A minibinder against the putative peroxiredoxin Bcp

An isoleucine on a β-strand anchors this site on the putative peroxiredoxin Bcp. Around it lie further nonpolar side chains, loops bearing lysine and glutamine, and a helix that presents a glutamate. A helical minibinder of 69 residues was edited against this surface, and each mutant was compared with the best design so far, the incumbent. All structures and binding changes here were computational predictions, not laboratory observations.

Target sequence: MESAPAFCLKNQDEAEICLRDLKGAWIILYFYPKDSTPGCTQEACDFTESLPRFETLQAIVLGVSPDSPRSHQNFIAKSDLKITLLSDPTKEVAKAFGAWGEKKLYGKVSEGIIRSTFIIDPQGRIAHAWRRVKVAGHAKEVLETLEKLQKS

Starting binder: DEIEEAIKEIEEQAEFIIKLIKFGIYGSKSMLKVLFKRLKRTIKELEFLLFNDKGGKKKKKKKKKKKKR

In silico complex, binder last:
Amino acid sequence: MESAPAFCLKNQDEAEICLRDLKGAWIILYFYPKDSTPGCTQEACDFTESLPRFETLQAIVLGVSPDSPRSHQNFIAKSDLKITLLSDPTKEVAKAFGAWGEKKLYGKVSEGIIRSTFIIDPQGRIAHAWRRVKVAGHAKEVLETLEKLQKS
Amino acid sequence: DEIEEAIKEIEEQAEFIIKLIKFGIYGSKSMLKVLFKRLKRTIKELEFLLFNDKGGKKKKKKKKKKKKR
Repeated sequence: MESAPAFCLKNQDEAEICLRDLKGAWIILYFYPKDSTPGCTQEACDFTESLPRFETLQAIVLGVSPDSPRSHQNFIAKSDLKITLLSDPTKEVAKAFGAWGEKKLYGKVSEGIIRSTFIIDPQGRIAHAWRRVKVAGHAKEVLETLEKLQKS
Repeated sequence: DEIEEAIKEIEEQAEFIIKLIKFGIYGSKSMLKVLFKRLKRTIKELEFLLFNDKGGKKKKKKKKKKKKR
């Protein structure tokens, strides 16, 4: 297994969260393009719904986007989210995880955040990765995969 | 051994709860209570192992005195 890139990012309350301080817990780290859009809202709501199950498995759920902490506060309040959101305005962390790349829409190519999810084990290693995620059913799949990883 | 594994599990559960509180990353107060109940149960399991894992065949006699509330 490969070690996850190190990071320290501000949460929605402007408190710094560093990956190194969370070692010992499992981490569900997911990258999404932008607050308050339909797909990103559904994804965050799905993870919120499953959060008690993740916490019972000693896993922390962290969402990452380029949006500001204030935007994250608004997103949390509007959608009644219970997960922690981290601000990556330079997209440096998304790029380090490979959650950045080319997107095509109607034949046009641009760059942006690629919806991705990583399970990071208690030793700070990437135990599983999803890239170019489809939102439907994803949070449940992540939970099931975490359960399997903890059994091995 | 079972005692060392129980100590490790207690440490892991406690550190997890501490991380949730310290960084404000818990989902709800009711979930913190559930996690705390699990920690208490694991500590009781360690107590059982310590009083019944003294390397003797007399472990089962001490179980009867430990069933009181």

In the starting model, the binder's first helix laid F16, K19, L20 and F23 against the target. The following loop placed I25 on the target's I60 and T84, and the backbone of binder G27 hydrogen-bonded to the target's E55. From the second helix, M31 and R38 reached the target helix carrying P52, E55 and T56.

The first mutant, F23L, gave a loss in predicted affinity. Binder F23 had rested against the target's I17, D21 and L22, whereas the leucine mutant could not be placed reliably. Leucine is hydrophobic but lacks a broad, flat face, which suggested that this patch needed the coverage of a ring.

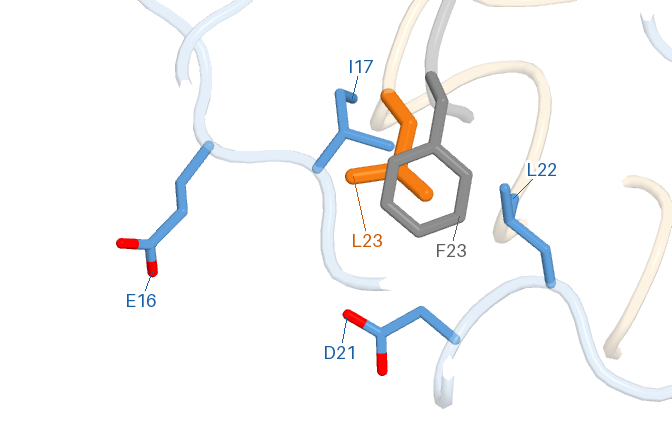
F23L beside target I17, D21 and L22, with the old side chain gray, the new one orange and target residues blue. In every panel, a dashed line is a polar contact in that particular model; the text goes by what most predictions agree on, which may be fewer bonds.

With K19R, modelled affinity was diminished. The binder's lysine, in the first helix, had lain along target L22 and hydrogen-bonded to the backbone of target K23. No dependable pose emerged for the mutant. Arginine keeps the charge, but its larger, planar tip may have fitted that backbone contact less well.

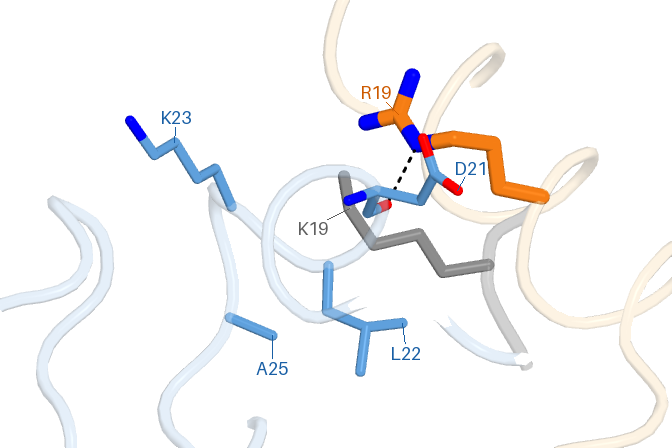
K19R near target D21, L22, K23 and A25.

After K19R/G24A, the binder showed a large loss in computed affinity. Its G24, in the loop after the first helix, had only grazed target T84, and the mutant's position was uncertain. Because K19R alone had cost less, the alanine probably added to the damage, perhaps by restricting a turn that relied on glycine's backbone freedom.

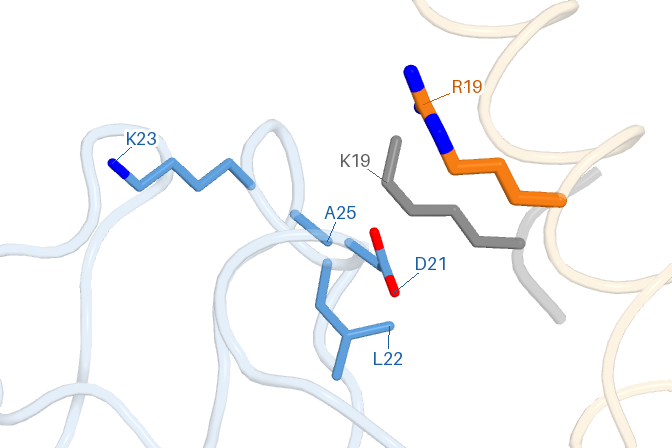
K19R near target L22 and K23, with the double mutant laid onto the earlier design's pose.

The model suggested that E12N/M31N left affinity much higher than before, and this mutant became the incumbent. Binder M31 had leaned on target P52 and E55; asparagine still met the proline and now hydrogen-bonded to the glutamate. Position 12, in the first helix, only brushed target Q58 before and after, although nearby binder E9 gained a hydrogen bond to that glutamine. A short polar residue plausibly suited the surface around E55, but the credit could not be divided between the edits.

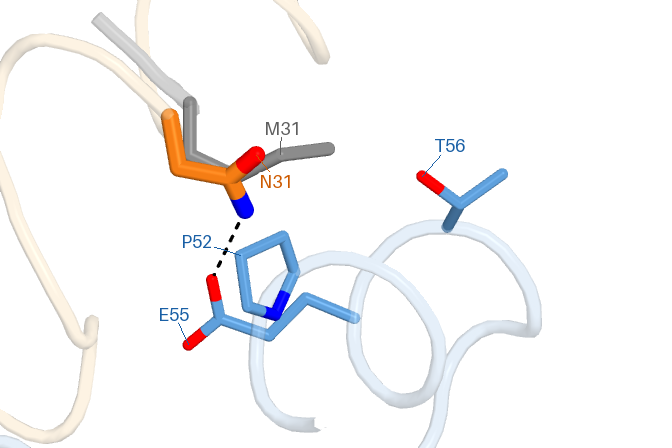
M31N beside target P52, E55 and T56.

Q13Y/L35K was predicted to be a much weaker binder than the incumbent. Q13 of the first helix had made marginal contact with target Q58, and L35 of the second had lain against target E55. The mutant found no reliable placement. The bulky tyrosine or the loss of leucine packing could have been responsible; in any case, introducing lysine near a glutamate did not rescue the pair.

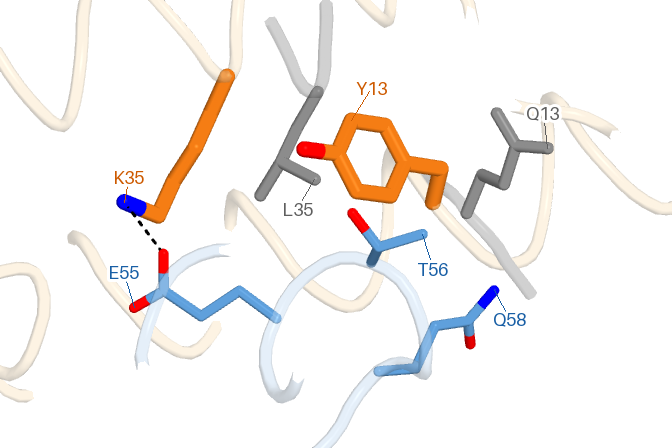
Q13Y/L35K near target E55, T56 and Q58.

K67A yielded about the same predicted affinity, and the incumbent stayed. Neither lysine nor alanine at this position in the binder's third helix touched the target consistently. Elsewhere, binder R38 lost its hydrogen bond to the backbone of target T56, an indication that this bond mattered little.

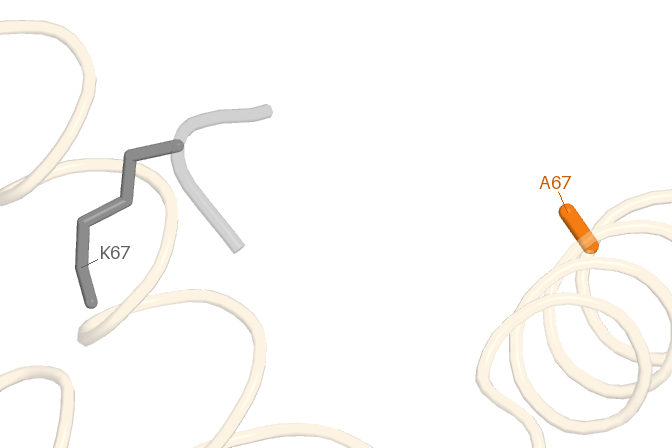
K67A, with the old binder laid onto the new pose and no target residue close enough to be drawn.

With F16R, computed affinity was greatly diminished. The binder's phenylalanine had nestled among target A25, E55, Q58, A59 and I60, while the arginine mutant had no trustworthy pose. Despite the nearby glutamate, this largely nonpolar niche probably could not repay the cost of stripping water from a charged group.

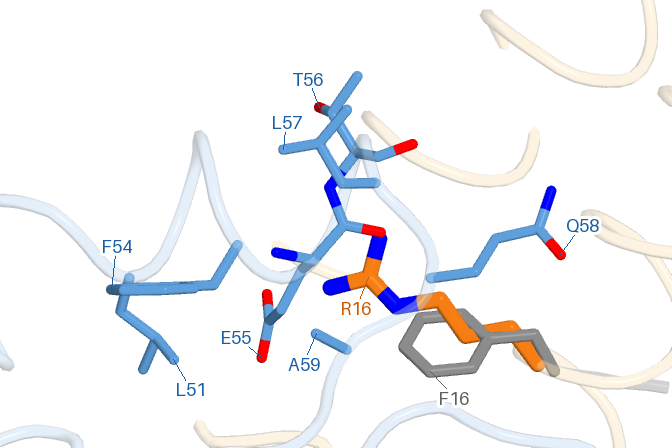
F16R near target E55, Q58 and A59, with the mutant laid onto the earlier design's pose.

After F16M, the binder again showed a large loss in predicted affinity. Methionine kept the contacts with target Q58, A59 and I60 but no longer reached A25 or E55. Hydrophobicity alone thus appeared insufficient: a narrow, flexible chain did not span the niche as the rigid ring had.

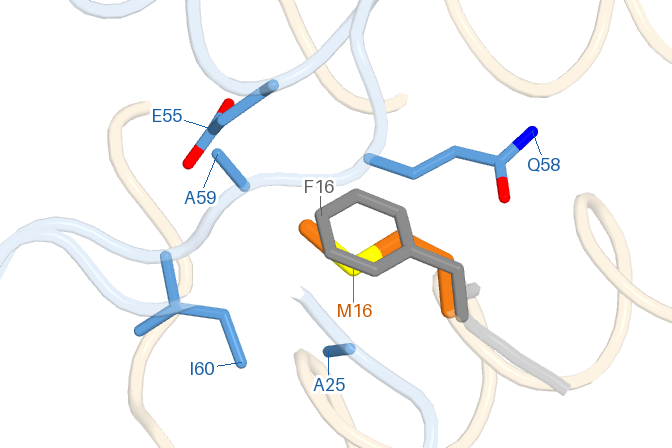
F16M among target A25, E55, Q58, A59 and I60.

The model suggested that F23Y left affinity roughly where it was, and the edit was not carried forward. Tyrosine rested on target D21 and L22, just as phenylalanine did in the incumbent, and the bond from binder R38 to target T56 again dropped out. Taken with F23L, this implied that the ring mattered and that a hydroxyl could be accommodated.

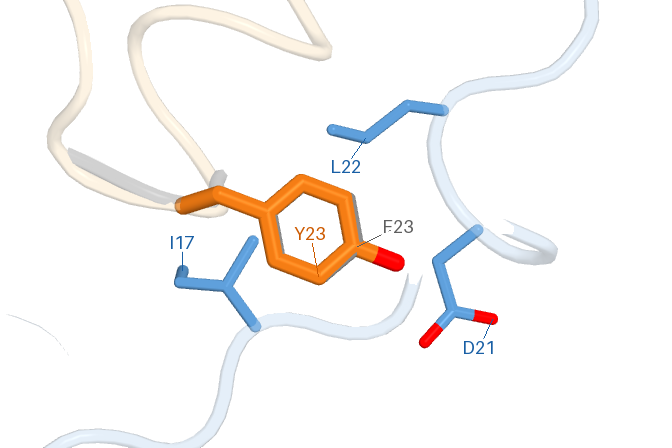
F23Y beside target I17, D21 and L22.

F16W/F23D was expected to bind far more weakly than the incumbent. It replaced both the binder ring next to target I60 and the one on target D21 and L22, and no credible arrangement of the complex resulted. Tryptophan may have been too large, and aspartate would have brought a negative charge toward D21, but the two effects could not be separated.

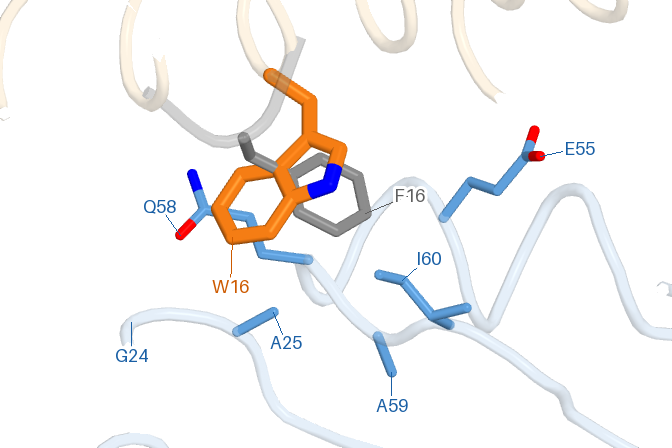
F16W among target A25, E55, Q58, A59 and I60.

N31K brought a large loss in predicted affinity. The binder's asparagine had touched target P52 and hydrogen-bonded to E55; with lysine, the docking became uncertain. A salt bridge to E55 might have seemed likely on paper, but the long side chain may have been unable to fit so close to the target helix.

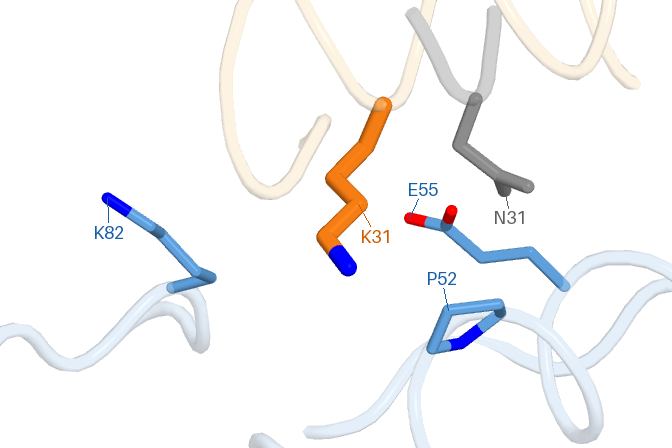
N31K near target P52, E55 and K82.

With L20I, modelled affinity was essentially retained, and the incumbent kept its leucine. Both isomers, projecting from the binder's first helix, lay against target I60. This contact seemed to need nonpolar bulk without being particular about where the side chain branched.

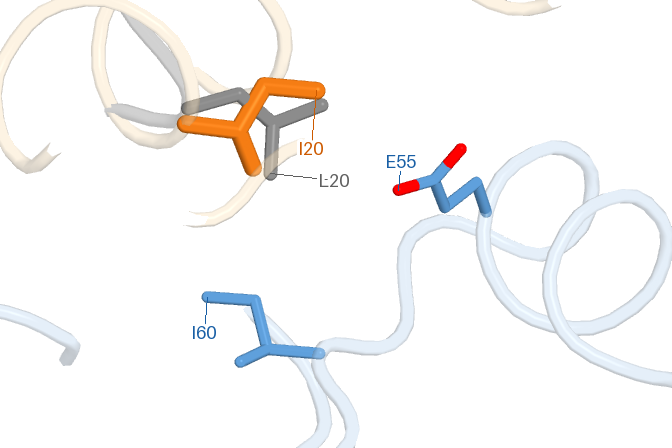
L20I near target E55 and I60.

After N12Y/F16S, the binder showed a steep fall in computed affinity. Its N12 had scarcely met target Q58, whereas F16 had filled the niche between target A25 and I60. The mutant could not be positioned with confidence. Serine would have left that space mostly empty, a likely cause given the other edits at position 16, although the tyrosine may also have contributed.

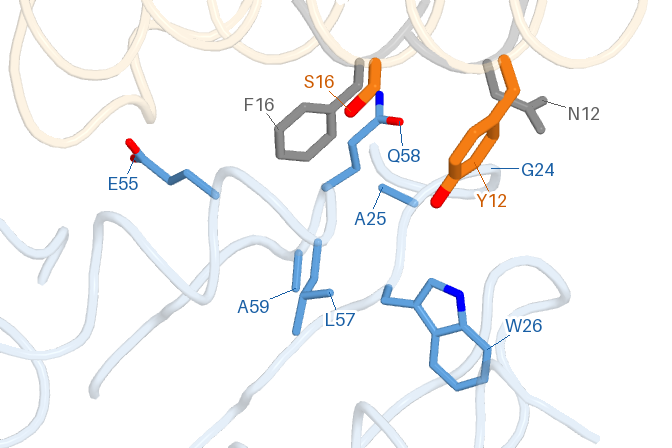
N12Y/F16S near target A25, E55, Q58 and A59.

The model suggested that N31D left affinity higher than before, and it became the new incumbent. The binder's aspartate stayed against target E55, but the hydrogen bond and the contact with P52 were gone, and two negative charges now sat close together. Binder R38 also lost its bond to target T56. These contacts did not explain the gain. Across methionine, asparagine, lysine and aspartate, a short side chain accounted for the preferences better than charge complementarity did.

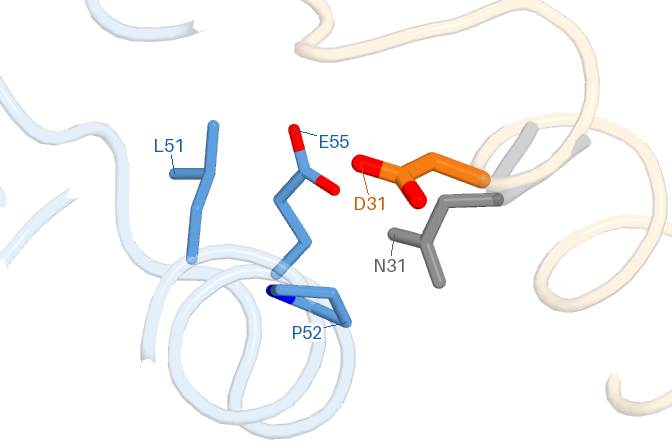
N31D beside target L51, P52 and E55.

F16K was predicted to be a much weaker binder than the incumbent. The ring's contacts with target A25, E55, Q58, A59 and I60 gave way to an unresolved pose. Like arginine, lysine presumably offered the wrong shape and a charge that was costly to bury.

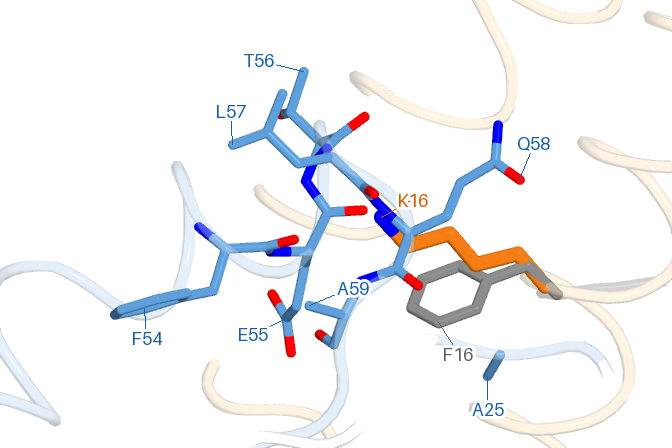
F16K near target A25, E55, Q58 and A59, with the mutant laid onto the earlier design's pose.

I25L/K60L produced a gain in predicted affinity and became the incumbent. In the binder's loop, leucine at 25 kept the isoleucine's contacts with target I60 and T84 and extended to target L22. Binder position 60, in the third helix, had no persistent contact with the target as either lysine or leucine. Wider nonpolar packing from the loop was the more visible explanation, but neither edit was tested alone.

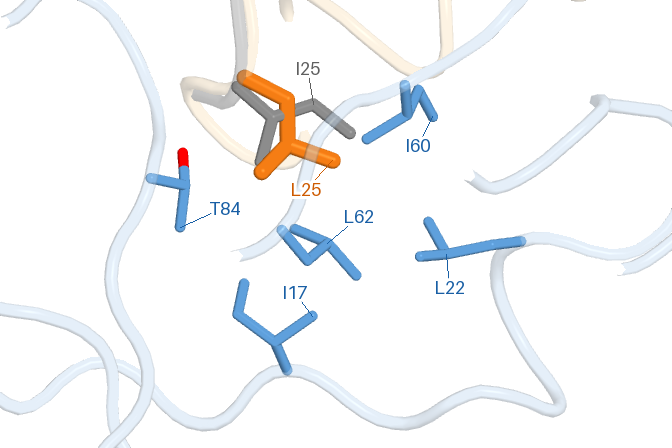
I25L among target I17, L22, I60, L62 and T84.

With Q13D/F16M, computed affinity was sharply diminished. Aspartate turned the binder's glancing contact with target Q58 into a hydrogen bond, and binder R38 regained its bond to target T56. However, methionine again fell short of target A25 and E55, and binder E9, L20 and L35 lost their respective contacts with target Q58, I60 and E55. F16M alone had already been very costly, so the added hydrogen bonds apparently could not make up for the missing ring.

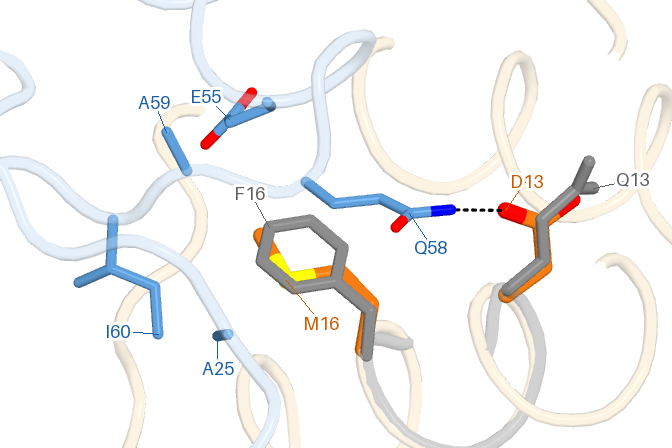
Q13D/F16M near target A25, E55, Q58, A59 and I60.

The best design overall carried E12N/I25L/M31D/K60L. It was predicted to bind far better than the starting binder, and its interface was modelled with confidence.

Final binder: DEIEEAIKEIENQAEFIIKLIKFGLYGSKSDLKVLFKRLKRTIKELEFLLFNDKGGKKKLKKKKKKKKR

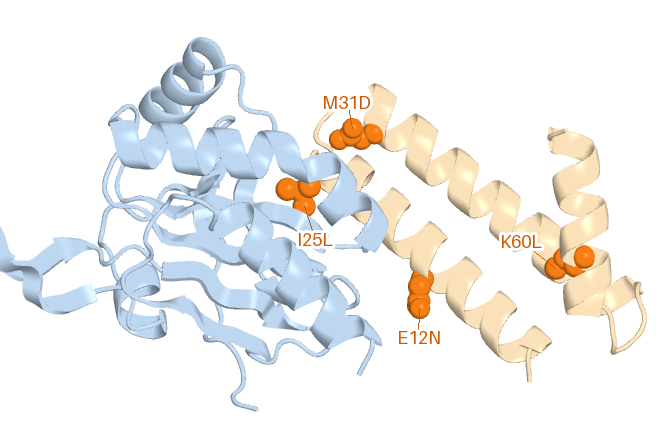
The final complex, with the target pale blue, the binder pale orange and side chains that differ from the start shown as orange spheres.

The predictions favored, above all, phenylalanine at binder position 16, spanning the target's niche from A25 and E55 to I60. Every mutant that replaced it fared much worse. Around it they favored an aromatic ring at 23, either phenylalanine or tyrosine, over target D21 and L22; leucine or isoleucine at 20 against target I60; and lysine rather than arginine at 19, reaching the backbone of target K23. In the loop, the best design kept glycine at 24, placed leucine at 25 across target L22, I60 and T84, and retained the backbone bond from G27 to target E55.

Beside that glutamate, the predictions favored a short polar residue at binder position 31, with aspartate ahead of asparagine, in a design that also kept L35. Binder N12 and L60 belonged to successful pairs, but their separate worth remained unknown, while the hydrogen bond from binder R38 appeared dispensable. The changes to avoid, by these predictions, were giving up either aromatic ring, putting a charge at 16, and adding a long basic side chain at 31 merely because the target's neighboring residue was acidic.